# Recognition of an antitoxin Panacea domain by a minibinder

The target is an antitoxin SocA-like Panacea domain-containing protein from Hyphomicrobiales.

Target sequence: MPRHSPSSIANEFLKRRGSSEYPSQMYIQKLVAIANGWNLAINGEPLVNAAPQAWKNGPVFRQIWDFIKEGGHKGPSCEIADPVTGQIAIAHISGSEQDIIDHVWKKYRNYTPQQLSNLTHQANSPWAYAYFEKGRNAEIDTERTRQYYIKLALAGRSNLAEEQSLSAAGRINAA

Starting binder sequence: MSDEEEADFPGKAIVNAIKLVLKKKGKNYKFSKEEMETLKKALGYSEKQVNEFIDEIYKEYLA

The two are predicted to dock like this:
Amino acid sequence: MPRHSPSSIANEFLKRRGSSEYPSQMYIQKLVAIANGWNLAINGEPLVNAAPQAWKNGPVFRQIWDFIKEGGHKGPSCEIADPVTGQIAIAHISGSEQDIIDHVWKKYRNYTPQQLSNLTHQANSPWAYAYFEKGRNAEIDTERTRQYYIKLALAGRSNLAEEQSLSAAGRINAA
Amino acid sequence: MSDEEEADFPGKAIVNAIKLVLKKKGKNYKFSKEEMETLKKALGYSEKQVNEFIDEIYKEYLA
């Protein structure tokens, strides 16, 4: 499947959020970055066709920022238009990609902006490496992102197994 | 399928990580002691069960 524009993936979240309120400037950016990270870990490929940049307040996809910067998010449409064509950015996502977007939405839809910020500003995160080692606005490395989310997966499963006393025969997801 | 109050995204990521290692390094890649201990802990498996799981992944995705 071709990688999707950041704006088209943002629109998947905006559709799920609805049109009743103005989203925070960075809220959608963080959801897209998280979805991209899980797609890298689960499917082995980026969800989006551009790397985010490491800005002070978190990962930023420039395409999404350009729409917001020009006030487009304040219009009657709750979806992002491509600034060149003027048409709504559409992703033709696969079932696996849709599962990831749905999961990220369900998990984080009720997080505050600060809680989302805490997730993306972890000291050993790919954002932190780009921001502090490469410089402000540096591209966040895709391979570091993939590895980070694999580490999150390993740590999360290990903590869960310990806390819930999962048996040695535990669940076998692969069948 | 779904016993999912929550989808097991960490589990899916671990499967993909193993798949990528096997694809890149080959079926006979020997996981280090550290890698094996991490997998045992994350999966709740014995070393034998981890090796069986890795074999199942190879058969399903790469064979």

All structures and binding changes described here come from computational prediction, not from measurement.

## 1. Phe9→Asn and Ile14→Val

Both substitutions lie in the binder's first helix. Phe9 rests against the target's Trp38, Ile42, Ile100 and His103, and Ile14 against its Leu154 and Arg157. Computed binding drops sharply relative to the starting design, which remains the running best. No reliable bound arrangement emerges. A small polar amide probably cannot replace a ring among such greasy neighbours, although shortening Ile14 may also cost packing.

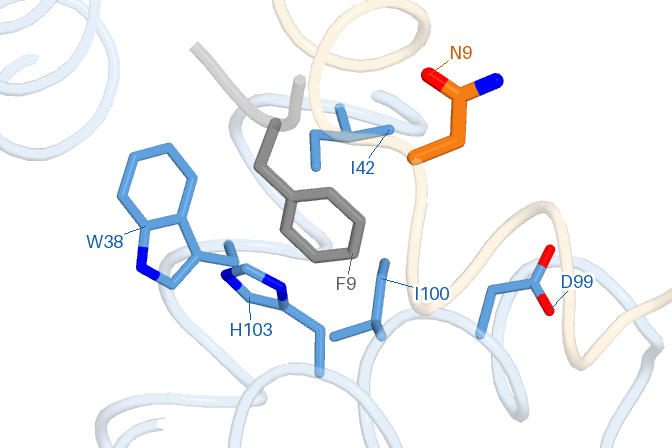
Phe9→Asn is overlaid on the earlier pose near target Trp38, Ile42, Ile100 and His103, with the old side chain gray, the new one orange and target residues blue. Throughout, dashed lines are the polar contacts of just the one model drawn; only those that persist from model to model count as bonds in the text.

## 2. Ala7→Val and Ala42→Lys

Binder Ala7, in the first helix, has no consistent target contact. Ala42, in the second, touches the target's Leu154 and forms backbone hydrogen bonds with its Arg157 and Ser158. This design comes out behind in the prediction, with its placement uncertain. Hydrogen bonding through the backbone requires a close approach, which a long lysine could obstruct.

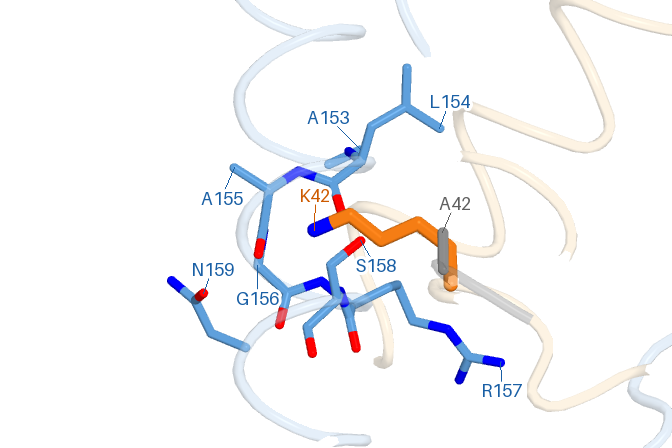
Ala42→Lys is superimposed on the earlier pose beside target Leu154, Arg157 and Ser158.

## 3. Phe9→Met and Ala42→Tyr

Binder Phe9 gives up its ring beside target Trp38 and Ile42, while Ala42, against target Leu154, acquires one. The design is predicted to bind more weakly than the running best, and it docks in no definite way. Methionine is hydrophobic but lacks a flat, rigid face, and tyrosine may be too large for its site. Either could account for the loss.

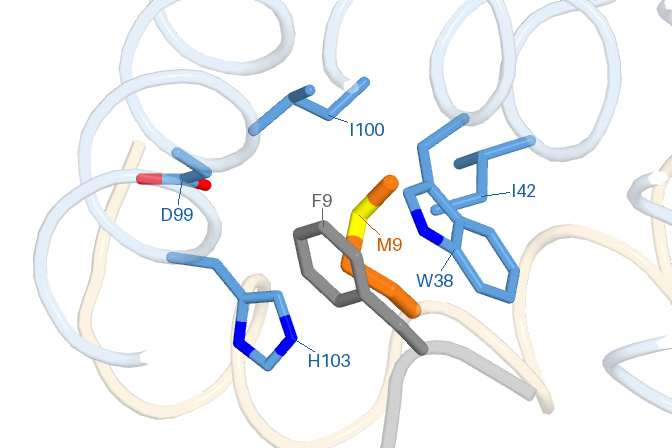
Phe9→Met is placed on the earlier pose among target Trp38, Ile42, Ile100 and His103.

## 4. Ala42→Met and Gly44→Ala

Binder Ala42, next to target Leu154, Arg157 and Ser158, changes together with Gly44, a loop residue with no regular partner. The pair is predicted to be deleterious, and the complex is poorly defined. Crowding at position 42 is again plausible, but glycine permits backbone angles that alanine disfavors, so the loop may also be strained.

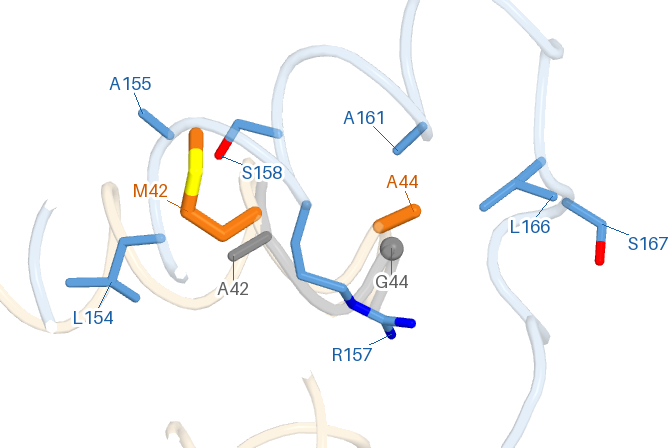
Ala42→Met and Gly44→Ala are overlaid on the earlier pose near target Leu154, Arg157, Ser158 and Leu166.

## 5. Glu6→Met and Phe9→Gln

In the binder's first helix, Glu6 makes no lasting contact, whereas Phe9 sits against the target's hydrophobic patch around Trp38. The result is a much poorer predicted binder, with no dependable position on the target. Both amides tried at position 9 accompany large losses, suggesting that this patch needs a nonpolar partner.

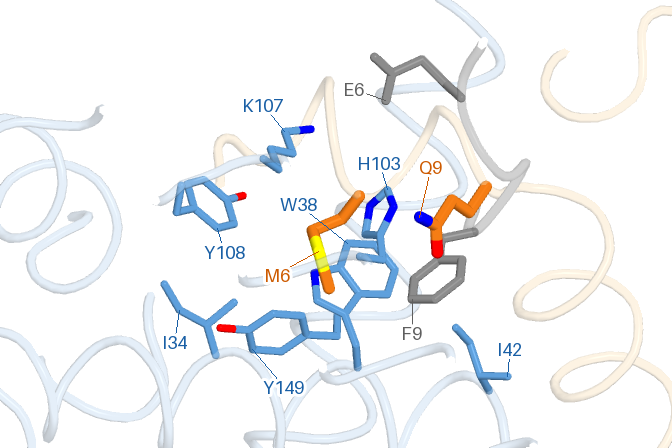
Phe9→Gln and Glu6→Met are set on the earlier pose near target Trp38, Ile42, His103 and Lys107.

## 6. Leu20→Ile and Leu43→Glu

Binder Leu20, in the first helix, only grazes the target's Arg146, and Leu43, in the second, only brushes its Arg157. Computed binding goes down, and the docking becomes uncertain. Such faint contacts do not explain the decline. One possibility is that Leu43 supports the binder's own fold, a role poorly suited to a charged side chain.

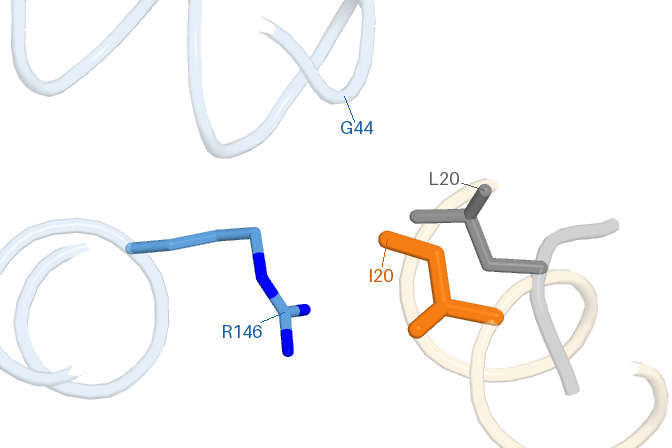
Leu20→Ile is shown with target Gly44 and Arg146.

## 7. Pro10→Val and Val21→Lys

Both positions belong to the binder's first helix. Pro10 lies against the target's Ala153 and Arg157, while Val21 has no stable contact. The design comes out far ahead in the prediction and becomes the running best, carrying both substitutions forward.

Val10 keeps the proline's partners and also reaches target Trp38, whereas Lys21 finds no partner. Elsewhere, binder Met1 settles against target His103, Lys106 and Lys107, and binder Asp8 loses its salt bridge and packing with Arg157. Valine is the likelier contributor, since it extends the hydrophobic contact and restores the backbone NH that proline lacks, but its effect is not isolated.

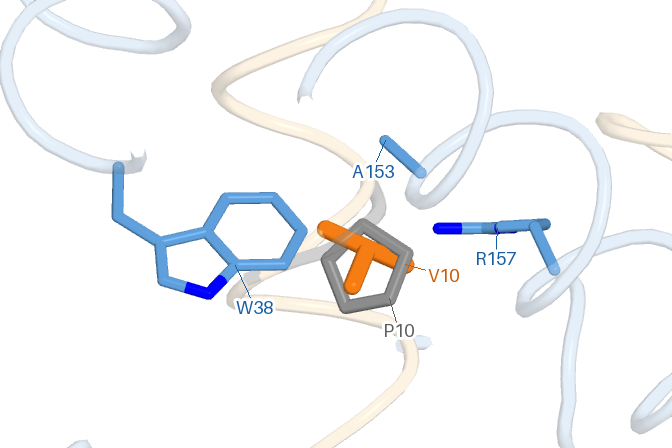
Pro10→Val appears beside target Trp38, Ala153 and Arg157.

## 8. Ala7→Gly and Ala42→Leu

In the new running best, binder Ala7 and Ala42 both lean on the target's Arg157 and form backbone hydrogen bonds with it. Ala42 also retains target Leu154 and Ser158 as partners. With these substitutions the design is predicted to bind much more weakly, and no convincing complex forms. Glycine removes a packing methyl group and tends to loosen helices, while leucine may push the second helix away from the target.

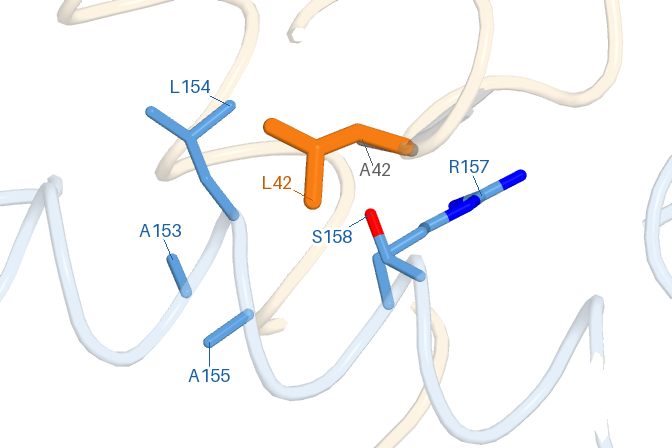
Ala42→Leu is superimposed on the earlier pose by target Leu154, Arg157 and Ser158.

## 9. Phe9→Tyr and Ala42→Leu

A hydroxyl is added to binder Phe9, which contacts target Trp38, Ile42, Ile100 and His103, and leucine again replaces Ala42 beside target Leu154. Computed binding falls steeply, leaving the binding mode unresolved. Burying a hydroxyl can be costly, but Ala42→Leu has already accompanied a large loss, so this design says little about tyrosine itself.

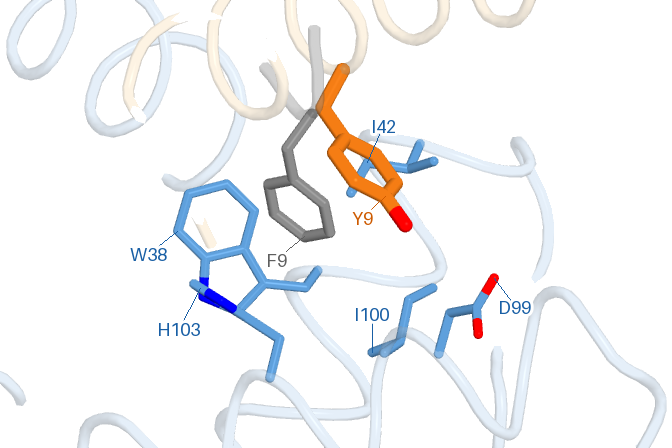
Phe9→Tyr is drawn with target Trp38, Ile42, Ile100 and His103.

## 10. Glu4→Tyr and Ala7→Pro

Early in the binder's first helix, Glu4 makes marginal contact with the target's Arg171, and Ala7 packs and hydrogen-bonds with its Arg157. The combination is predicted to be strongly deleterious, with no trustworthy placement. Proline cannot donate a helical hydrogen bond and may distort the segment that meets Arg157. The tyrosine's share is unknown.

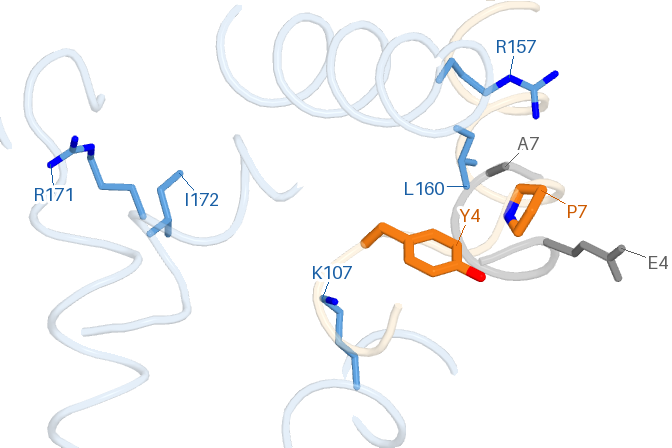
Ala7→Pro and Glu4→Tyr are shown near target Lys107, Arg157, Leu160 and Arg171.

## 11. Ala7→Pro and Ala13→Val

Proline again replaces binder Ala7 at target Arg157, now with a substitution at Ala13, which faces the target's Ala41 from the same helix. This design falls far behind the running best in the prediction, and its orientation is unsettled. The proline may be enough to explain that, though a branched valine could also crowd a snug contact between alanines.

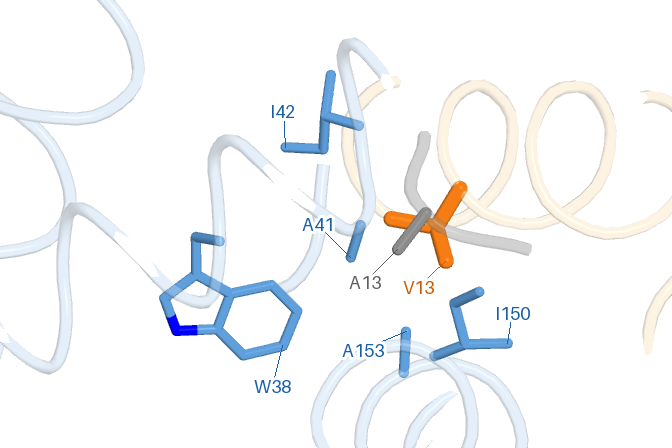
Ala13→Val is shown among target Trp38, Ala41, Ile42 and Ile150.

## 12. Glu4→Lys and Leu20→Glu

Binder Glu4 and Leu20 lie at the fringe of the interface, just reaching target Arg171 and Arg146, respectively. The substitutions are predicted to be about neutral, and the running best is retained. Neither new side chain keeps a regular target contact. Both positions are probably exposed enough to tolerate a change of charge, and simply placing glutamate near an arginine does not produce a salt bridge.

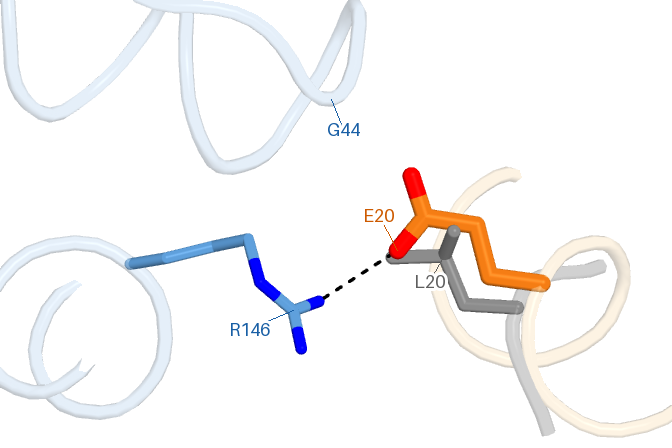
Leu20→Glu is drawn near target Gly44 and Arg146.

## 13. Lys12→Leu and Ala42→Val

Binder Lys12, in the first helix, lies along the target's Ile42. The binder's own Ala42 touches target Leu154 and Arg157 and has backbone hydrogen bonds with Arg157 and Ser158. The design is a far poorer predicted binder than the running best.

Here the modelled contacts can still be read. Leu12 keeps the contact with target Ile42, while Val42 presses against Ser158 but loses the hydrogen bond to it. This suggests that extra bulk disturbs the close backbone approach, in keeping with every larger residue tried at position 42, although Leu12 may contribute.

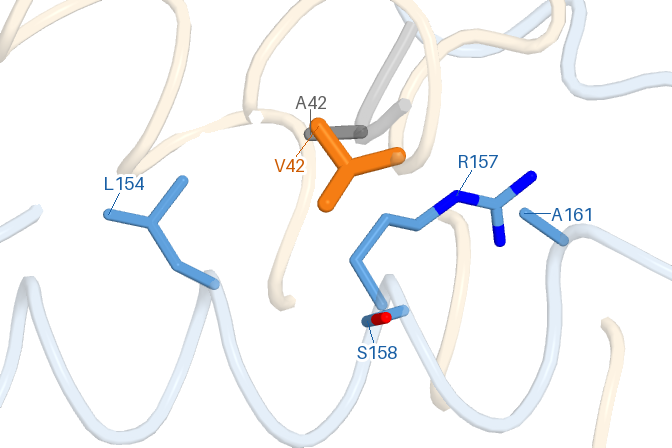
Ala42→Val is shown against target Leu154, Arg157 and Ser158.

## 14. Val10→Pro and Leu43→Ser

Binder Val10, which contacts target Trp38, Ala153 and Arg157, reverts to proline, and Leu43, now without a consistent partner, becomes serine. Computed binding goes down by a wide margin, and the complex loses definition. The result supports a role for Val10 in design 7, but Leu43 has also been replaced by a polar residue in an earlier design that lost ground, so both changes may matter.

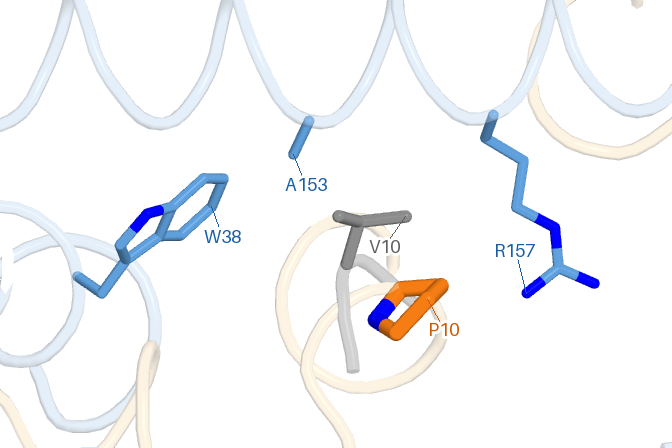
Val10→Pro is overlaid on the earlier pose next to target Trp38, Ala153 and Arg157.

## 15. Gly11→Leu and Glu60→Lys

Neither Gly11, in the binder's first helix, nor Glu60, in its third, holds a lasting contact with the target. The design is predicted to bind more tightly and takes over as the running best with both substitutions.

Leu11 now lies against the target's Arg157, while binder Ala7 and Ala42 stop packing against that residue. Lys60 has no regular contact at this stage. Leucine probably helps by covering the nonpolar stem of the arginine and by favoring a helix more than glycine does, though the charge reversal could also play a part.

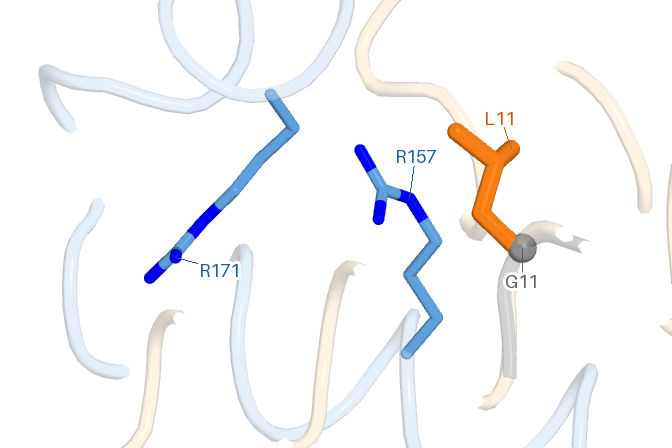
Gly11→Leu appears with target Arg157 and Arg171.

## 16. Tyr45→Phe and Phe53→Ser

Binder Tyr45, in the loop after the second helix, and Phe53, in the third helix, both lack stable target contacts. Together the substitutions are predicted to be beneficial, and both pass into the new running best.

Phe45 meets the target's Ala168, Ala169 and Ile172, and Ser53 also touches Ile172. Binder Leu11 reaches Ala168, Asp8 forms a salt bridge with target Arg171, and Asp3 contacts target Gln164 and is no longer close to the like-charged Glu163. Removing a hydroxyl at one position and a bulky ring at the other may let the target's C-terminal segment settle onto the binder. The two effects cannot be separated.

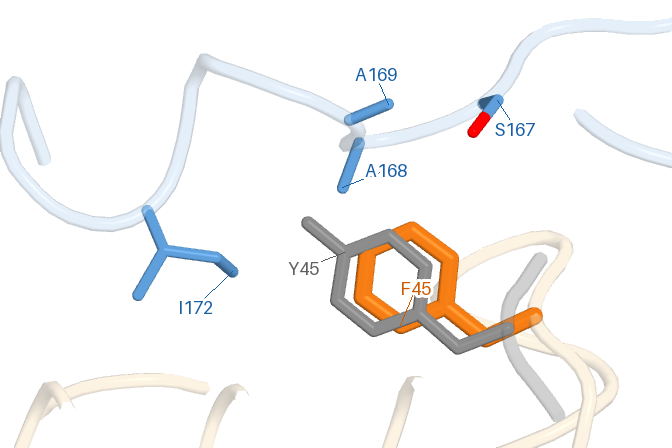
Tyr45→Phe is shown beside target Ser167, Ala168, Ala169 and Ile172.

## 17. Asp8→Gln and Phe45→Met

Binder Asp8, in the first helix, pairs with the target's Arg171, and Phe45, in the loop, rests on its Ala168, Ala169 and Ile172. The design comes out behind in the prediction, so neither substitution is kept.

Gln8 only skims target Arg157, and Met45 has no persistent contact. Binder Leu11 loses Ala168, while Asp3 loses its packing and hydrogen bond with Gln164 and again approaches Glu163. Much of what design 16 added is undone, suggesting that the charge, the ring or both help to hold the target's C-terminal segment.

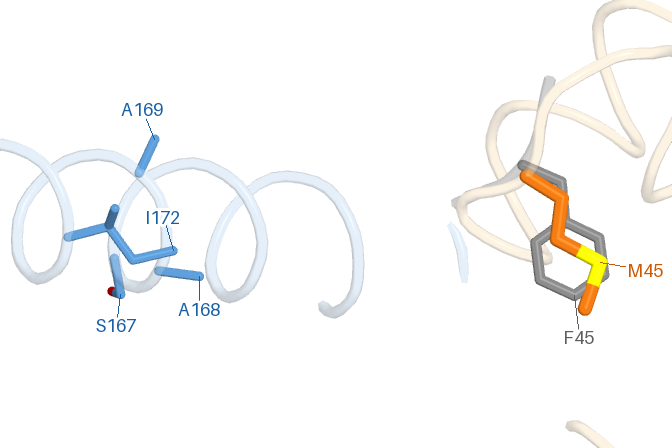
Phe45→Met is drawn with target Ser167, Ala168, Ala169 and Ile172.

## The final design

Design 16 is the best overall. It carries Pro10→Val, Gly11→Leu, Val21→Lys, Tyr45→Phe, Phe53→Ser and Glu60→Lys, and is predicted to bind far more tightly than the starting design, through a confidently modelled interface.

Final binder sequence: MSDEEEADFVLKAIVNAIKLKLKKKGKNYKFSKEEMETLKKALGFSEKQVNESIDEIYKKYLA

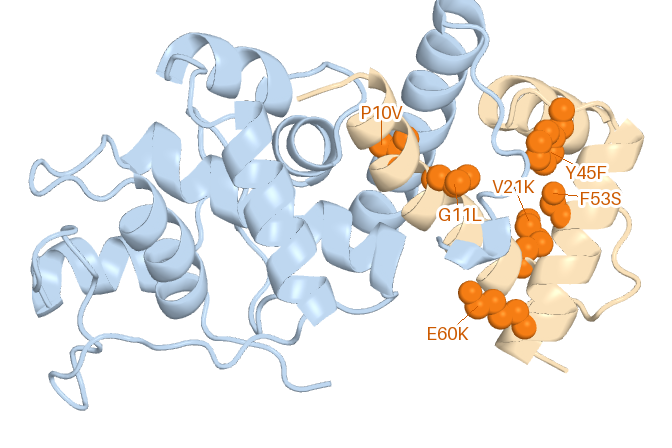
The final complex shows the target in pale blue and the binder in pale orange, with side chains that differ from the start as orange spheres.

## What this target wants from a binder

The predictions favor a first helix with a nonpolar face: phenylalanine at binder position 9 against target Trp38, Ile42, Ile100 and His103, valine at 10 reaching Trp38 and Ala153, and leucine at 11 along Arg157. Binder Ile14 extends this face to target Leu154. They also favor alanine at binder positions 7 and 42, where backbone hydrogen bonds to the target's Arg157 and, from position 42, Ser158 appear to demand a close fit.

A second surface engages the target's C-terminal segment. Here the predictions favor binder Phe45 with a small Ser53 near target Ile172, and an acidic Asp8 opposite Arg171. In the final model, binder Leu43 and Lys60 add hydrogen bonds to the backbone of target Ala168 and Asn173, and binder Glu4, Glu5 and Glu6 form salt bridges with target Arg171, Lys106 and Lys107, respectively.

The changes to avoid, by these predictions, are polar residues at binder positions 9 and 43, anything larger than alanine at 42, and proline at 7 or 10. Because every design combines two substitutions, these preferences rest on recurring patterns and modelled contacts, not on isolated effects.